Mutating a minibinder against a DUF982 protein

The target is a DUF982 domain-containing protein from Mesorhizobium alhagi.

Target sequence: MATLEDRPFDQGVCVHGLRAGDVCNISSAREAAEWLVYEWPAETKNSDKARDARQACLAALEGAGETEDARLAFRAAAKEAGIFIGDVDRVPARDMKRKR

Starting binder: SVDELEKAVRELERRIEAGEDVDDDDLIRAVERYLREFPKGGISEEEVRQIYAIAMLLSLKYGPNFDYREIRKRLEKILRRYRQ

Co-folded model of the target and the binder:
């Protein structure tokens, strides 16, 4: 329990922050978990989808669940909360420079 | 070591599962008791990350019992004394 190994997502989930204009690409179970407990809109933080996402992220971080299940649960909760922007393909550093 | 904090956290979990009132104050007290074992400036960044990880995991598991935003603020204040 004390050791928290991060679990990278194969595909990021881009979300709005609580402040206007803030966006974040959530790319791991740890980042998703932090967003769920720290940045979540109050209207939906106790919804079934938010609880499912917290449980899925916890399971992934403890090594008891699949990382993709955490990503999908987080994505679904973000859609319900109205903060989902889009999926972000995992981009190697070389590929980032090719957007021109 | 962080093992003593983990024991304290498992006791908090046992109390929650037994239906007792456990909240932010209980977690903060457990961390403060653990930190008394360290000299000023004696906590590594890894131990700091472990303390935050424990608080986050507990808040994930027992969300209604804990206000992680408030816990994070209180932990930052307390840990400042012990970080290098």
């Amino acid at each position: 329990m004390a050791t928290l190994e991060d679990r990278p997502f194969d595909q990021g989930v881009c979300v709005h922050g609580l402040r206007a204009g803030d966006v974040c690409n959530i790319s791991s179970a740890r980042e998703a978990a932090e967003w769920l407990v720290y940045e979540w809109p109050a209207e939906t933080k106790n919804s079934d989808k938010a609880r499912d996402a917290r449980q899925a992220c916890l399971a992934a971080l403890e090594g008891a669940g699949e990382t993709e299940d955490a990503r999908l649960a987080f994505r679904a909760a973000a859609k319900e909360a109205g903060i989902f922007i889009g999926d972000v393909d995992r981009v190697p550093a070389r590929d980032m420079k090719r957007k021109r | 070591s962080v093992d003593e904090l983990e024991k304290a956290v498992r006791e908090l979990e046992r109390r929650i599962e037994a239906g007792e009132d456990v909240d932010d104050d209980d977690l903060i007290r457990a961390v403060e008791r653990y930190l008394r074992e360290f000299p000023k400036g004696g906590i590594s960044e890894e131990e700091v990350r472990q303390i935050y990880a424990i608080a986050m995991l507990l808040s994930l598991k027992y969300g209604p019992n804990f206000d992680y935003r408030e816990i994070r603020k209180r932990l930052e204040k307390i840990l400042r004394r012990y970080r290098q």

Every structure and binding effect described here was computed, not measured.

The first variant, E6Y/A53L, was expected to be a weaker binder than the start. In the binder, Glu6 on helix 1 had only grazed the target's first three residues, while Ala53 on helix 3 lay against target Leu4. The larger side chains may have crowded the target's N-terminus, but the model gave no reliable pose to check.

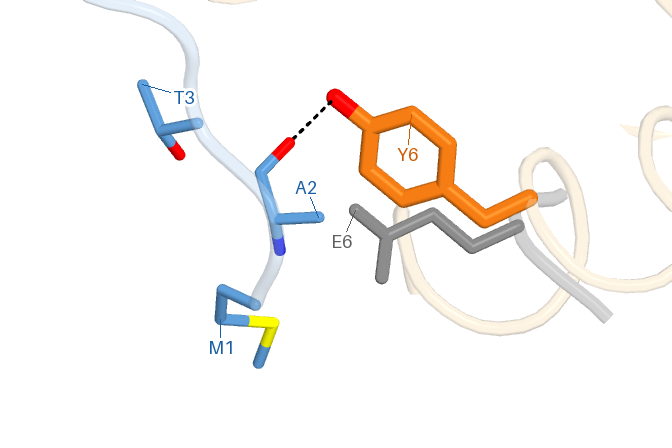
E6Y near target Met1, Ala2 and Thr3, with the old side chain gray, the new one orange and target residues blue. Only one of the repeated predictions is pictured each time, with dashes for its possible hydrogen bonds; the text follows the consensus of the predictions, so the two can differ.

M56Y/L60M/Y68M/R69N was predicted to destabilize the complex greatly. On binder helix 3, Met56 had touched target Leu4, Ala33 and Glu34, and Leu60 had nestled among target Ala33, Val37, Arg54 and Leu58. On helix 4, the binder's Tyr68 and Arg69 had both leaned on target Tyr38. With all four changed and the new pose uncertain, no single mutation could be blamed.

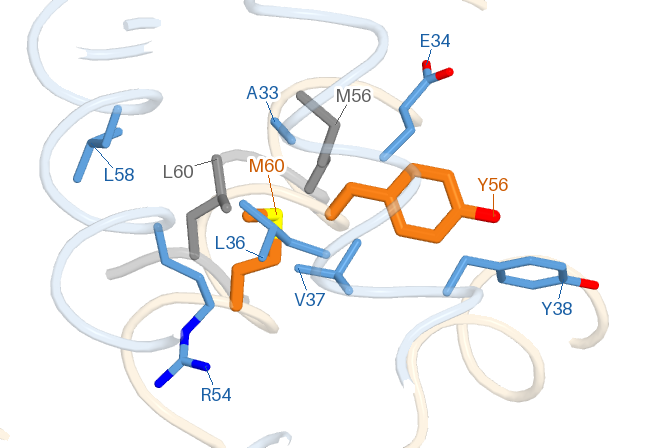
L60M and M56Y overlaid on the earlier pose, near target Ala33, Glu34, Val37 and Leu58.

By the model, A53Y/M56K/S59M/R69Y was far less likely to bind. It put a charge where binder Met56 had met a partly nonpolar patch, and removed binder Arg69, which had hydrogen-bonded to the backbone of target Tyr38. Either could have hurt, though no dependable structure emerged.

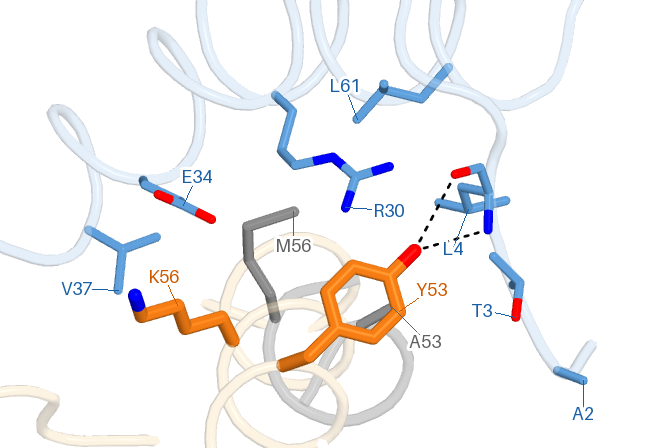
M56K and A53Y with target Leu4, Arg30, Glu34 and Val37.

P39A/M56F/K61L/R83M was expected to reduce affinity sharply. The binder's loop residues Pro39 and Arg83 had made no lasting target contact, whereas its Lys61 had rested on target Leu58. That pointed tentatively to positions 56 and 61, but the variant could not be placed reliably.

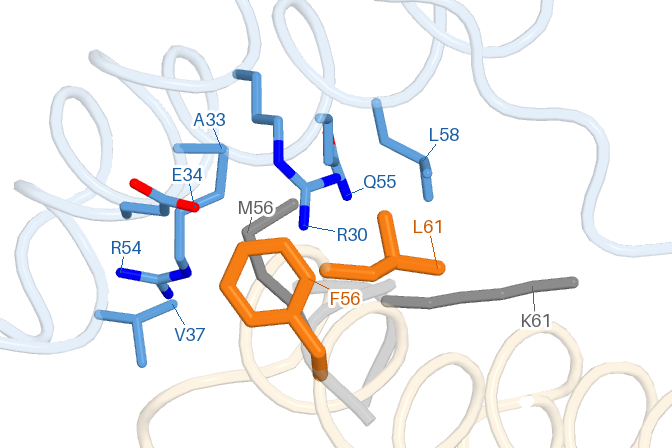
M56F and K61L beside target Ala33, Glu34 and Leu58.

With I54K/R69Q, a weaker binder was predicted. Binder Ile54 had just brushed target Ala2, so lysine there may have disturbed the binder's own packing. Glutamine may also have been too short to keep arginine's hold on target Tyr38. The pose was too uncertain to tell.

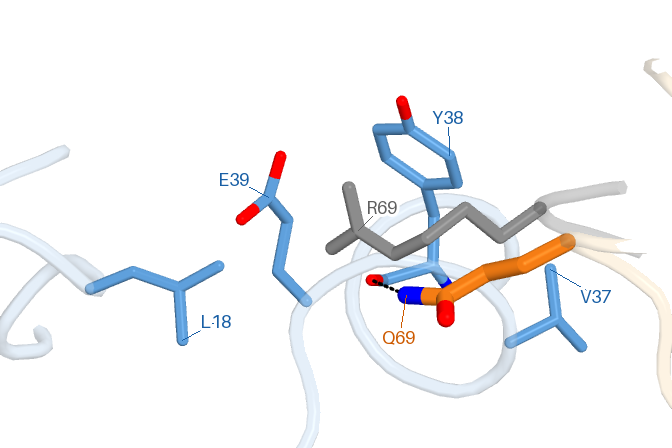
R69Q near target Val37, Tyr38 and Glu39.

L57R/S59A left predicted affinity about the same, and the start remained the best design so far. On binder helix 3, Arg57 kept leucine's contact with target Leu58 but lost Leu4, while Ala59, like the serine, only skimmed the target. Arginine's long hydrocarbon stem could apparently do part of a leucine's job.

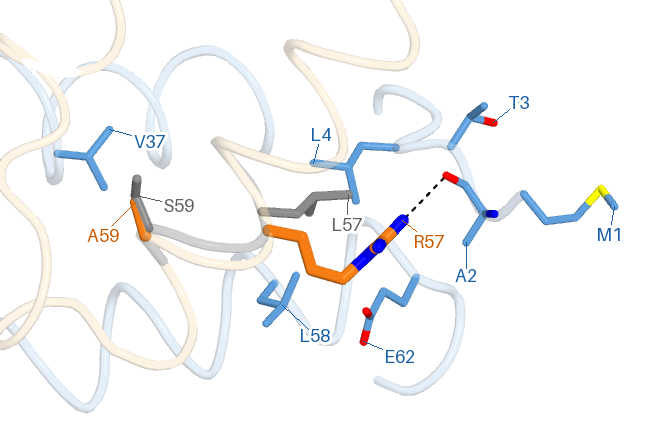
L57R and S59A with target Leu4, Val37, Leu58 and Glu62.

A large loss of affinity was predicted for L60V/R72L. Binder Leu60 had bridged the target helices carrying Val37 and Leu58, and binder Arg72 had touched target Tyr38. Valine is shorter and less suited to helices, so it may have underfilled the site, although its placement was unresolved.

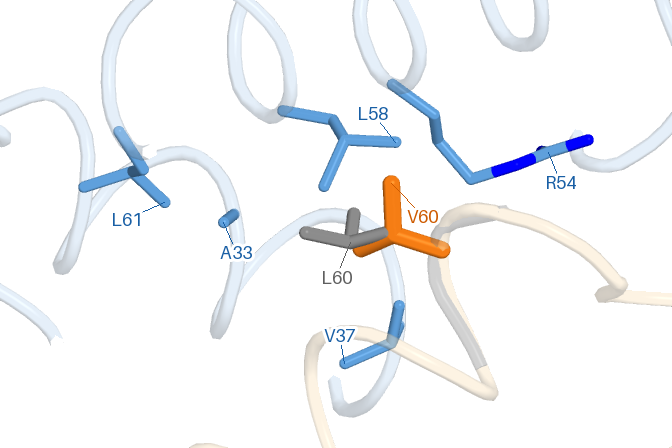
L60V overlaid on the earlier pose, among target Ala33, Val37, Arg54 and Leu58.

V2Y/E13F/L60W/R69I was expected to be a much weaker binder. Binder Val2 and Glu13 had lacked steady target contacts, so the likelier causes were an oversized tryptophan at 60 and the loss of Arg69's hydrogen bond to the target. No trustworthy pose was available to confirm this.

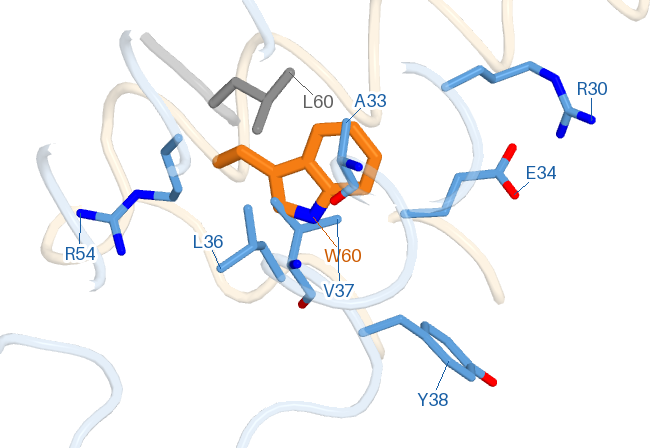
L60W overlaid on the earlier pose, near target Ala33, Val37 and Arg54.

M56H/L60Y/R69Y/R72V made binding far less likely, by the model. Rigid, partly polar rings replaced two aliphatic side chains on binder helix 3, and both binder arginines that had flanked target Tyr38 were gone. Either patch may have suffered, since the model settled on no clear arrangement.

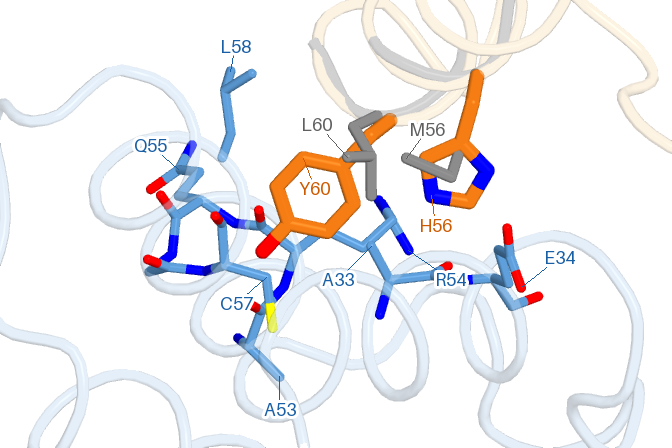
L60Y and M56H overlaid on the earlier pose, near target Ala33, Glu34, Arg54 and Leu58.

D24N/M56L/L57R/G63P was predicted to stabilize the complex and became the best design so far. Binder Leu56 held on to target Ala33 and Glu34, and binder Arg57 to target Leu58, though both let go of Leu4. Pro63, in a binder loop, gained a contact with target Arg54, while binder Asn24 stayed out of the interface. Elsewhere, the binder's Val2 met target Met1, its Ser59 met target Val37, and its Tyr68 hydrogen-bonded to target Glu34. Proline may have helped by stiffening the loop, but no variant isolated it.

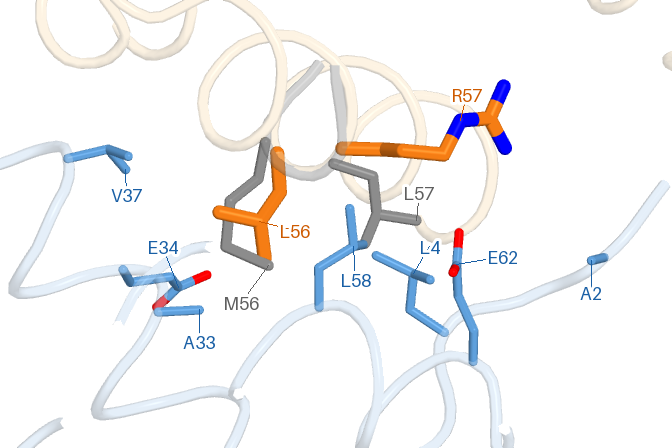
M56L and L57R with target Leu4, Ala33, Glu34 and Leu58.

On that new background, V2S/E6F/L56N/R69E was expected to reduce affinity greatly. Binder Val2 and Glu6 had touched target Met1, and binder Arg69 had by then formed a salt bridge with target Glu39. The new pose was unclear, but glutamate would plausibly repel that partner, and asparagine would poorly replace leucine against target Ala33.

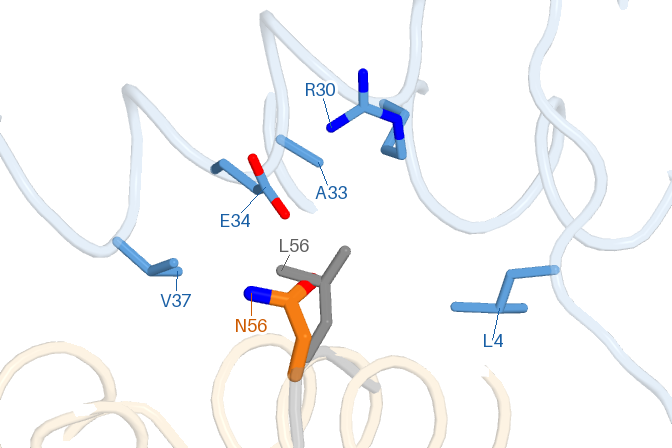
L56N overlaid on the earlier pose, near target Ala33, Glu34 and Val37.

For A53L/Y68L, the prediction was a much weaker binder. Binder Leu53 still touched target Leu4. Binder Leu68 kept target Val37 and Tyr38 but lost both the packing and the hydrogen bond with Glu34. The binder's Val2 and Pro63 contacts also disappeared. Tyrosine's reach and hydroxyl probably mattered, though A53L may have shared the blame.

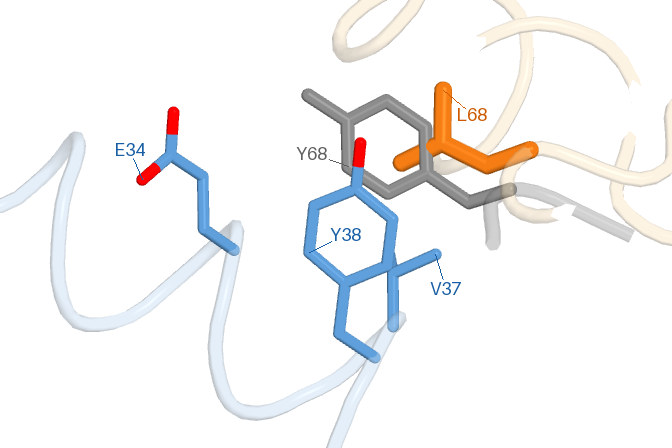
Y68L with target Glu34, Val37 and Tyr38.

E13M/R72M was expected to enhance affinity greatly and was carried forward as the best design so far. Binder Met13 only grazed target Met1, and binder Met72 left the interface, giving up arginine's salt bridge with target Glu34. Those contacts did not explain the gain. It may have come from rearrangement around target Met1, which now lay against binder Val9 and Arg57 instead of Val2. Binder Arg57 also gained a hydrogen bond to the backbone of target Ala2.

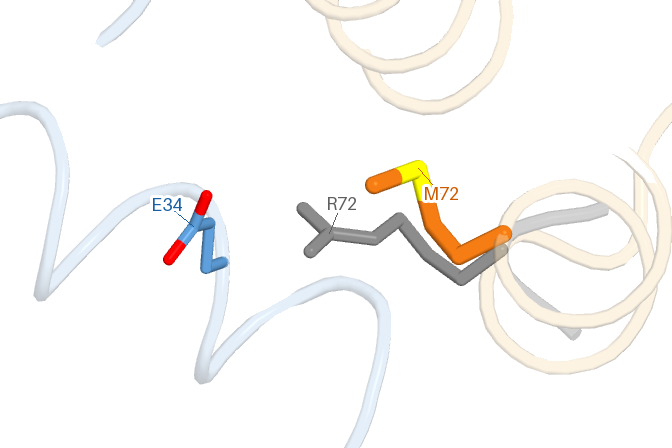
R72M beside target Glu34.

The model predicted that S59A/P64N would strongly destabilize the complex. Binder Ala59 still touched target Val37, and Asn64 in the binder's loop gained a hydrogen bond to target Asn46. The pose shifted, adding hydrogen bonds to target Glu34, Lys45 and Arg54, but binder Val9, Leu56 and Arg57 lost their respective links to target Met1, Glu34 and Ala2. S59A had appeared in a neutral variant, so losing the rigid proline seemed the likelier cause.

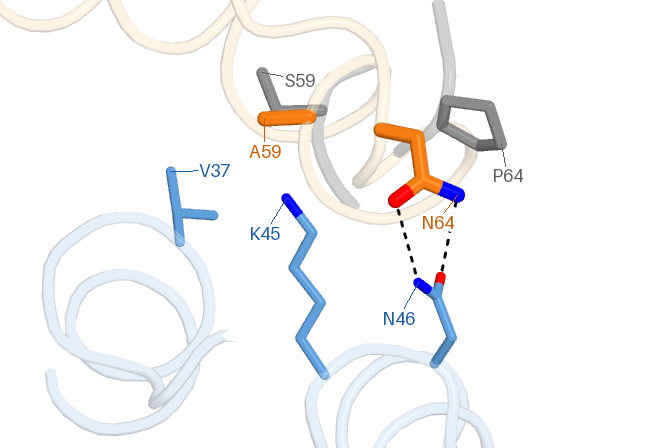
S59A and P64N with target Val37, Lys45 and Asn46.

E6M/A53Y/L56M/L60W came out far less likely to bind in the model. Large rings replaced binder Ala53, next to target Leu4, and binder Leu60, between the target helices. Crowding would fit the earlier results, but without a credible pose it remained a guess.

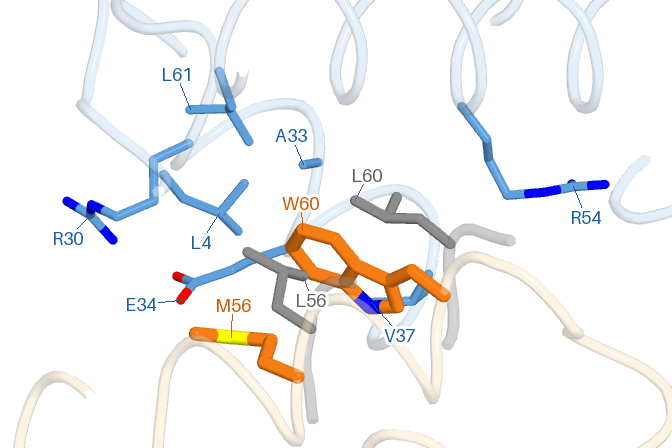
L60W and L56M overlaid on the earlier pose, near target Leu4, Ala33, Val37 and Arg54.

E6D/R10L/L56M/R69K was expected to reduce affinity. Binder Asp6 gained a hydrogen bond to the backbone of target Met1, binder Met56 regained target Leu4, and binder Leu10 made no lasting contact. However, binder Lys69 touched target Tyr38 without arginine's hydrogen bond, and binder Tyr68 lost its bond to target Glu34. These losses may have outweighed the gains.

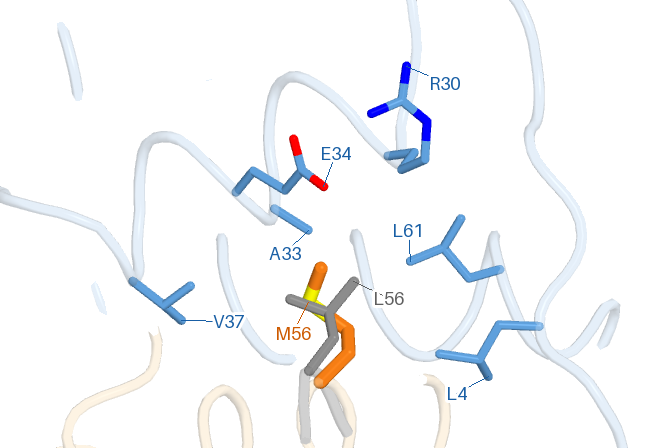
L56M with target Leu4, Ala33 and Glu34.

The best design overall was E13M/D24N/M56L/L57R/G63P/R72M, expected to be a much stronger binder than the start and modelled with a confident interface.

Final sequence: SVDELEKAVRELMRRIEAGEDVDNDDLIRAVERYLREFPKGGISEEEVRQIYAIALRLSLKYPPNFDYREIMKRLEKILRRYRQ

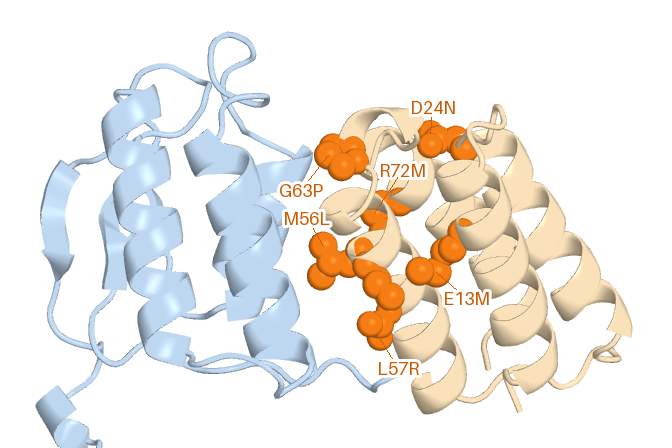
The final complex, with the target pale blue, the binder pale orange and side chains that differ from the start as orange spheres.

The predictions favored a binder whose helix 3 laid modestly sized side chains against the target: Ala53 on target Leu4, Leu56 on target Ala33 and Glu34, Ser59 on target Val37, and Leu60 among target Ala33, Val37, Arg54 and Leu58. Long basic residues fitted alongside. Binder Arg57 and Lys61 both covered target Leu58, and Arg57 also held the target's N-terminus and formed a salt bridge with its Glu62. Binder Val9 added nonpolar contact with target Met1.

On helix 4, the model preferred side chains that both packed and hydrogen-bonded, namely binder Tyr68 with target Glu34 and binder Arg69 with target Tyr38. It also favored prolines at binder positions 63 and 64, while the salt bridge from position 72 was dispensable. The binder changes to avoid, by these predictions, were replacing Leu60, Tyr68 or Arg69, enlarging Ala53, and putting polar or aromatic residues at 56. Every variant combined several mutations, so each of these preferences remained an inference.